Student: How does a small protein grip a site made largely of loops, where aromatic rings lie among polar side chains and exposed backbone? The target is a glutaredoxin family protein from Wielerella bovis.

Its sequence is: MKKSSIMLFISLAMFACSSEVSYKTEDVQALAQSVKAHEITLYGTADCIYCTQAKQWLNQNQFAFTDCDINNNAQCAAQFKHHQGYGTPLIVIQRHGKQHIMRNGFDSDEFLLALQSGK

The starting minibinder, of 71 residues, is: DYEPYTIDEGPTIFFVKREGNYNYFLMKTPKGRKMRIRAPAGITDPKEAFEKMLDEPHLFSHNWSEPVKNQ

In silico complex, binder last:
Amino acid sequence: MKKSSIMLFISLAMFACSSEVSYKTEDVQALAQSVKAHEITLYGTADCIYCTQAKQWLNQNQFAFTDCDINNNAQCAAQFKHHQGYGTPLIVIQRHGKQHIMRNGFDSDEFLLALQSGK
Amino acid sequence: DYEPYTIDEGPTIFFVKREGNYNYFLMKTPKGRKMRIRAPAGITDPKEAFEKMLDEPHLFSHNWSEPVKNQ
């Protein structure tokens, strides 16, 4: 019997006490395989260093995403405004009927939490 | 006159200077990322600049990339 008990406290109590088994790289990779490109949109520009860093992290962890260039695509620019964007990268996560918008740049911990939290 | 404007859990916008036909602002995120914003002349209030930027982004000439280059 493995420490599968891991699921025990995280899933049920919705309590923050966490004390769960440590996540492994494989757990992040499994999550990435469940995410579809249309569920993650990154709004950015070609010359955006922060956008490049964010995309590098996503690629390294094999997350699919939609890359929306706001300078070269009018629809992307309109979407950026619709989401009240004020800087790039702007990341919109749309999954399971919920939306999370990262307006202050990319943060991998915030990104993973938005994907895996018991929302 | 030039009170910084902070968005709840968002950036703080500071007026920096007027140069020519533009007013410049500095926007800082909670995690310390910085951006320079160039606004049309006549907009000197950080709050007004931020609100106009959200509403009419095409009227602002701004660089979304980096703070001032290091030397």

Tutor: It has to cover nonpolar surface while finding hydrogen-bond partners for the polar groups it takes out of water. Every structure and binding effect we discuss is computed, not measured. At the start, binder residues P11, M27, F50, M53, L54 and W64 gather around target Y86, while binder K31 forms a salt bridge with target D107.

Student: Should I expect W64N with E66F in the binder to leave binding intact, or change it?

Tutor: Change it, for the worse, the prediction says. Binder loop residue W64 lies against target Y86, G87 and T88, whereas E66 has no lasting partner. The candidate cannot be placed reliably, so its contacts are unknown. Losing the large ring may be costly in this particular sequence. The starting design stays.

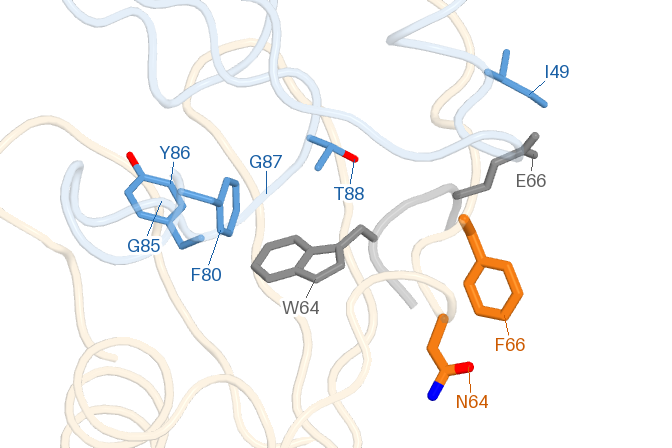
W64N and E66F overlaid on the earlier pose, with old side chains gray, new ones orange and target residues, including Y86, G87 and T88, blue. The close-ups each come from a single predicted structure, whose polar contacts are dashed; a bond that most other predictions lack is treated as absent in the text.

Student: Does the E9R, R33K candidate show enhanced predicted affinity over the running best?

Tutor: No, greatly diminished. Binder E9, in a loop, and R33, in strand 4, only graze target N104. No dependable pose emerges after the charge reversal and the arginine swap, and such light contacts do not explain so large a loss.

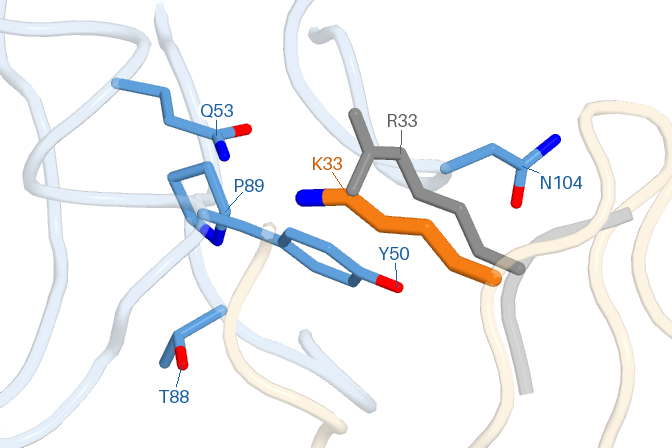
R33K overlaid on the earlier pose, with target Y50, T88 and N104.

Student: Is F50L with P57F favourable or unfavourable for binding?

Tutor: Unfavourable, as modelled. In the binder, F50 of helix 1 rests on target Y86, and P57 of helix 2 on target K81. The new arrangement is uncertain. Giving up aromatic packing or replacing a compact proline with a bulky ring could each be responsible.

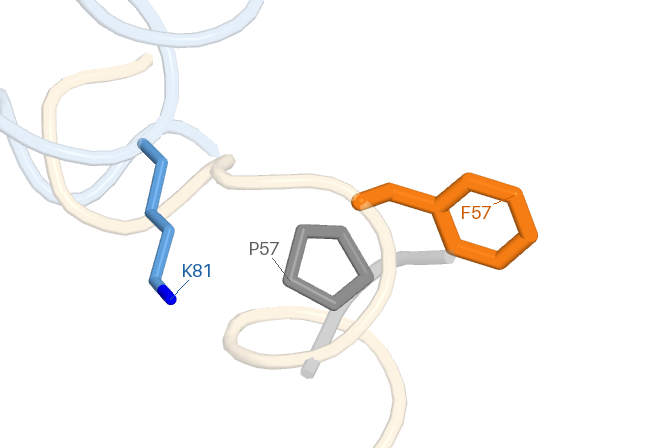
P57F overlaid on the earlier pose, beside target K81.

Student: Should I expect P11N, E66F and Q71V to change binding?

Tutor: Yes, for the better, by prediction. In binder strand 2, P11 simply leans on target Y86, but N11 hydrogen-bonds to target Y86 and N104, as an amide can and a proline ring cannot. Binder F66 finds target Y50 and Q53, while position 71 still has no steady partner. Binder I7 and M35 also settle against target Y86. The new bonds and packing may both help, and all three mutations are carried forward.

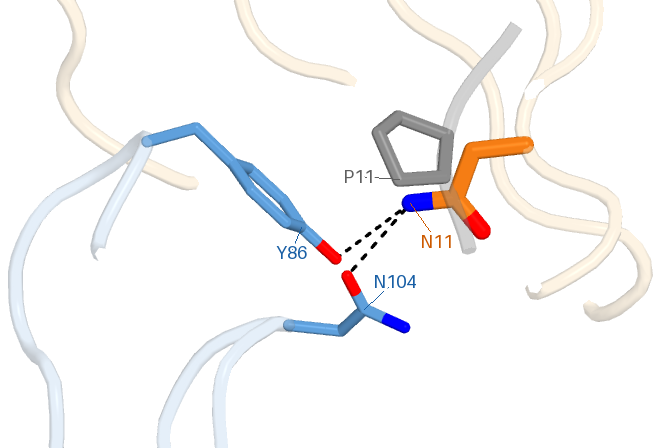
P11N with target Y86 and N104.

Student: Does adding N63Q and W64N enhance computed affinity over the running best?

Tutor: Yes, greatly. Binder N63, in helix 2, touches target C48 and hydrogen-bonds to T88; Q63 does neither. Binder W64 spreads across target Y86 to T88 and R103 to G105, whereas N64 gives up that packing and bonds to target T88 through its backbone. Binder F66 now reaches target Y86 and pairs backbones with T88, and binder H62 trades its packing for a hydrogen bond to target N71.

Both mutations are kept. W64N and E66F fare worse together in the starting sequence, so context matters. Perhaps removing tryptophan here lets the loop resettle with phenylalanine in its place.

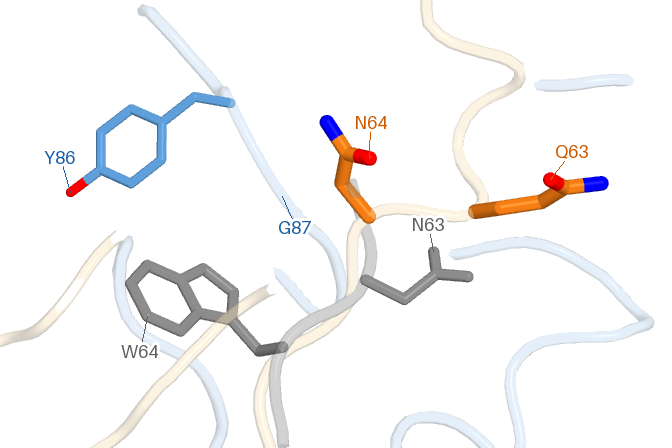
W64N and N63Q near target Y86 and G87, with the old binder overlaid on the new pose.

Student: State whether L54E, S65V and F66L together are favourable or unfavourable.

Tutor: Strongly unfavourable in the prediction. Binder L54, in helix 1, sits against target Q84 and Y86. In the binder's loop, S65 brushes target C48, Y50 and T88, and F66 covers target Y86, N104 and G105. The candidate has no trustworthy pose, but introducing a charge and removing a ring could both spoil the packing around the tyrosine.

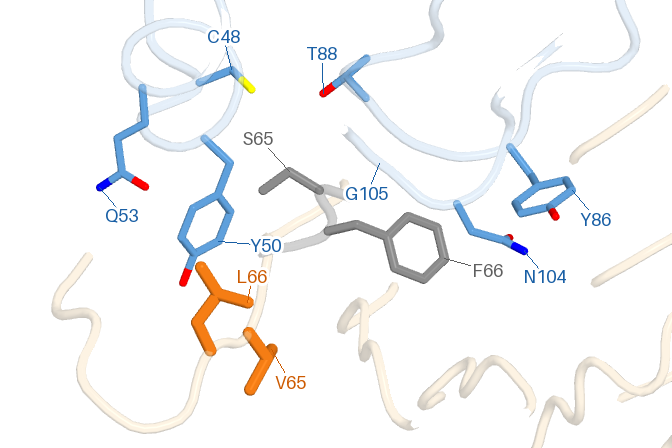
F66L and S65V overlaid on the earlier pose, with target Y50, Y86, T88 and N104.

Student: Would T6I with S61A leave binding intact, or change it?

Tutor: Leave it intact, as computed. Binder position 6, in strand 1, holds no contact either way. In helix 2, A61 meets target I70, where serine had no regular partner. Binder E9 also gains packing on target R103, and binder S65 a bond to the backbone of target T88. These additions bring no clear benefit, so neither mutation is kept.

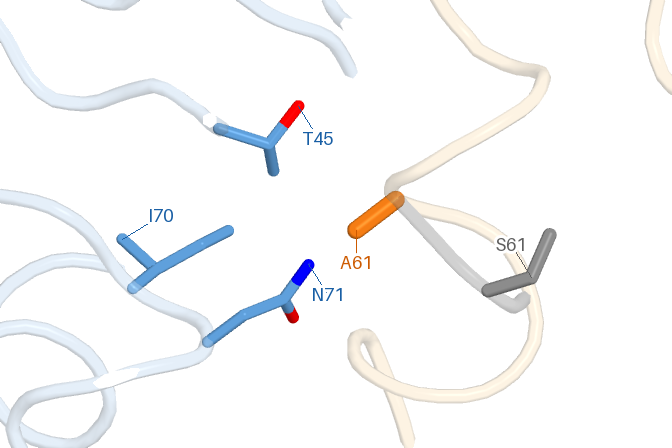
S61A with target T45, I70 and N71.

Student: Does the V16L, A49L, S61A candidate show enhanced predicted affinity?

Tutor: Yes, enhanced. Binder positions 16, in strand 2, and 49, in helix 1, make no steady target contact before or after. A61 now nestles against target F80 and bonds through its backbone to target T88. Binder S65 again bonds to that threonine's backbone, while binder M35 lets go of target Y86 and G87, and binder H62 of target N71. Since S61A is neutral alongside T6I, the leucines may contribute by adjusting the binder's own packing. This becomes the running best.

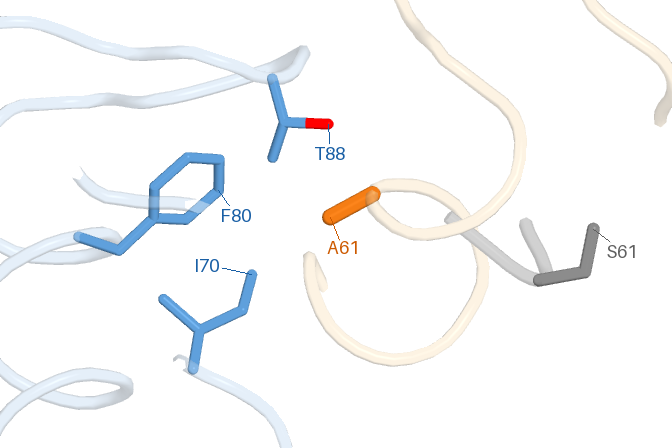
S61A near target I70, F80 and T88, with the old binder overlaid on the new pose.

Student: Is M53N with L54M favourable or unfavourable?

Tutor: Very unfavourable, as modelled. Binder position 53, in helix 1, only skims target G85 and Y86 with either side chain. M54 keeps leucine's contact with target Q84 but loses Y86. Binder F66 gains a backbone bond with target T88 and packing on G105, without rescuing the candidate. Branched leucine may fit the tyrosine better, though asparagine could also unsettle the helix.

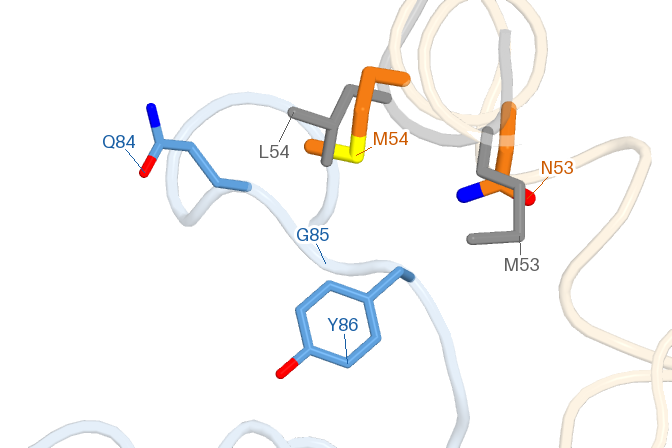
L54M and M53N with target Q84, G85 and Y86.

Student: Should I expect T29F, F50R and K69T to alter binding?

Tutor: Yes, it is predicted to be far worse. Binder T29, in strand 3, touches target N104, and F50 touches target Y86. Binder loop residue K69 pairs backbones with target F106 and S108 and lies along D107. No reliable placement remains. Crowding at 29, charge at 50 or a disturbed backbone at 69 are all plausible causes.

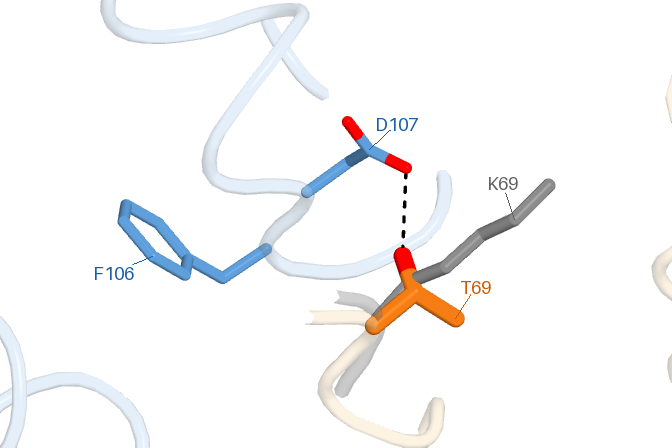
K69T with target F106 and D107.

Student: Does Y5F with N21D raise expected affinity over the running best?

Tutor: No, it is comparable. Binder positions 5, in strand 1, and 21, in a loop, have no persistent target contact in either form, which probably explains why losing a hydroxyl and adding a charge matter little. Neither is adopted.

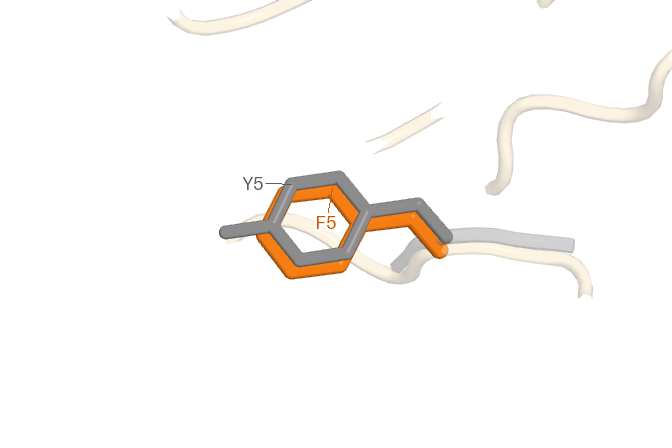
Y5F, with no target residue near enough to draw.

Student: State whether R18K, L26M and D45S are favourable or unfavourable.

Tutor: Neither; the set looks neutral in the prediction. These binder positions, in strand 2, strand 3 and a loop, do not engage the target before or after. The running best stands.

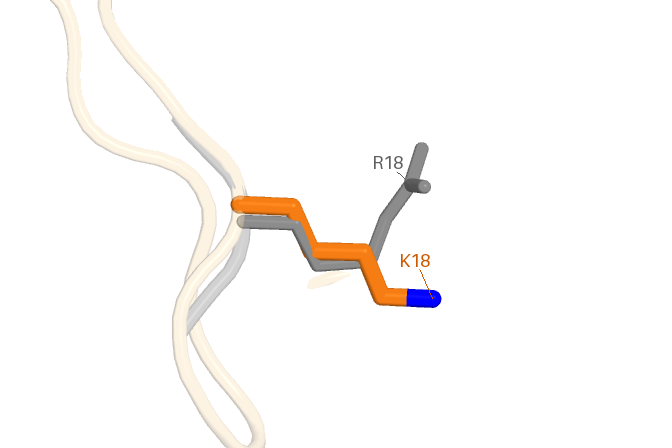
R18K, with no target residue within drawing range.

Student: Would F15Y with N21D leave binding intact, or change it?

Tutor: Leave it intact, as modelled. Like the residues they replace, binder Y15 in strand 2 and D21 in the loop find no steady partner on the target. They are not carried forward.

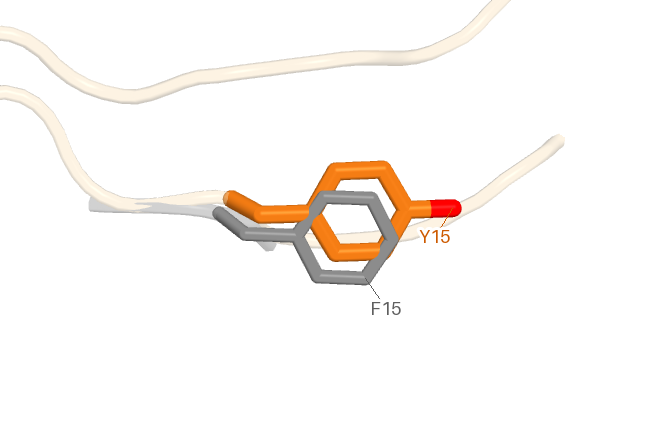
F15Y, with no target residue close enough to show.

Student: Does the T6I, N23S candidate show enhanced computed affinity?

Tutor: No, about the same. These positions in binder strands 1 and 3 lack lasting target contacts with old or new side chains, so the running best is unchanged.

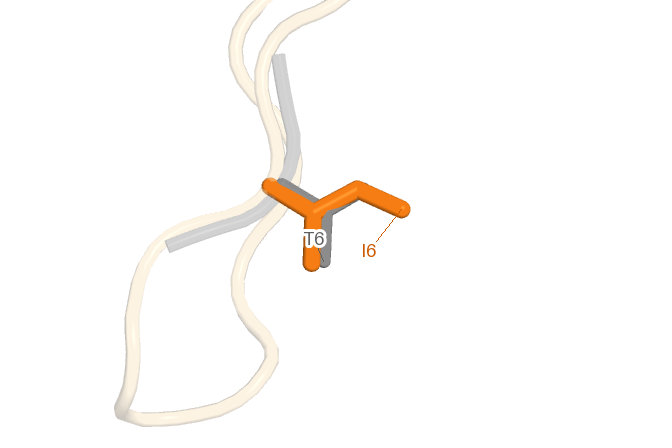
T6I, with no target residue near enough to appear.

Student: Are R33M, L54N and D55E favourable or unfavourable together?

Tutor: Strongly unfavourable, by prediction. Binder R33 hydrogen-bonds to the backbone of target N104, which M33 merely brushes. N54 loses leucine's packing on target Q84 and Y86, and E55, also in helix 1, loses the backbone bond from D55 to target K81. Binder F66 gains contacts, but A61 leaves target F80 and S65 loses its bond to target T88. Lost hydrogen bonds and nonpolar cover probably both contribute, though no mutation is tested alone.

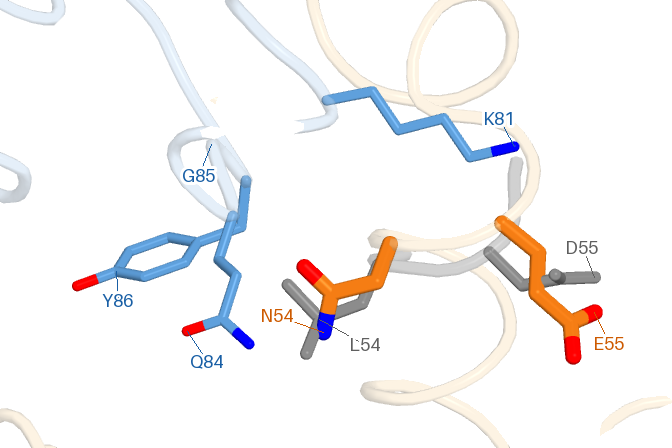
L54N and D55E with target K81, Q84, G85 and Y86.

Student: Should I expect D55Y with F66L to leave binding intact, or change it?

Tutor: Change it, much for the worse, as computed. Binder D55 bonds through its backbone to target K81, and F66 lies against target Y86 and N104. The candidate's pose is unresolved. Both candidates containing F66L fare badly, suggesting that leucine cannot replace the flat ring, but so do both that alter D55.

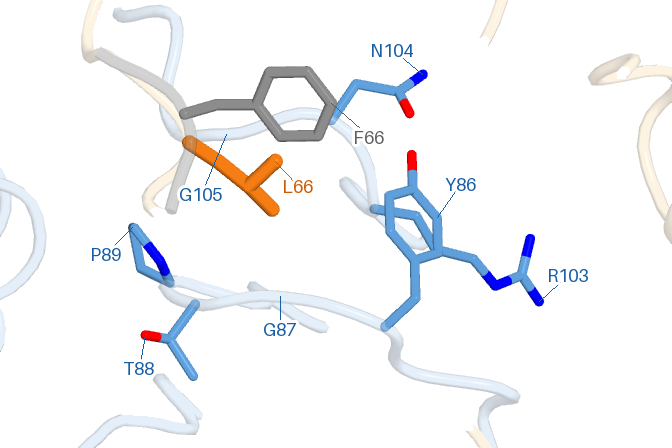
F66L overlaid on the earlier pose, with target Y86, T88, N104 and G105.

Student: Which design comes out best overall?

Tutor: The one carrying P11N, V16L, A49L, S61A, N63Q, W64N, E66F and Q71V. It is predicted to bind far better than the start, with a confidently modelled interface.

Its sequence is: DYEPYTIDEGNTIFFLKREGNYNYFLMKTPKGRKMRIRAPAGITDPKELFEKMLDEPHLFAHQNSFPVKNV

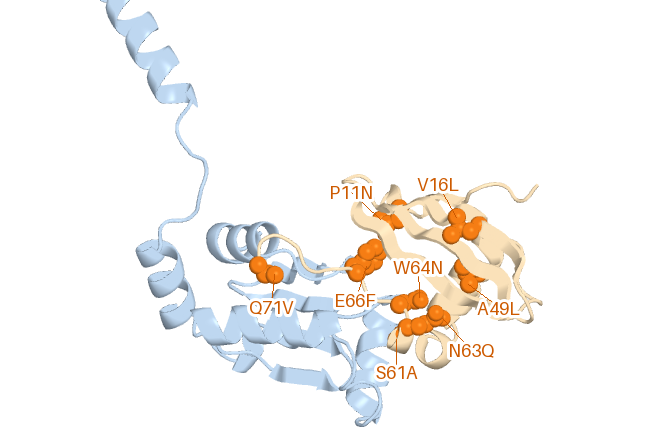
The final complex, with the target pale blue, the binder pale orange and side chains that differ from the start as orange spheres.

Student: What does this target want from a binder?

Tutor: The predictions favour nonpolar cover for target Y86, supplied by binder I7, M27, F50, L54 and F66, with rings at 50 and 66 and leucine at 54. Polar partners border it: binder N11 bonds to target Y86 and N104, R33 to the backbone of target N104, and E9 forms a salt bridge with target R103. Compact binder P57 and A61 fit against target F80, while the backbone of binder D55 holds target K81.

They also favour a loop that follows the target's backbone, with binder N64 and S65 bonding to target T88, K69 to target F106 and S108, and N70 to target D107 through D109. Modest nonpolar side chains flank these bonds, binder P67 and V68 on target Y50, and V71 on target W57 and F106.

They argue against polar or charged residues at binder positions 50 and 54, methionine at 54, leucine at 50 or 66, and replacing R33 or D55, although each warning rests on combined mutations. Changes away from the interface are mostly neutral, and extra contacts alone do not ensure better predicted binding.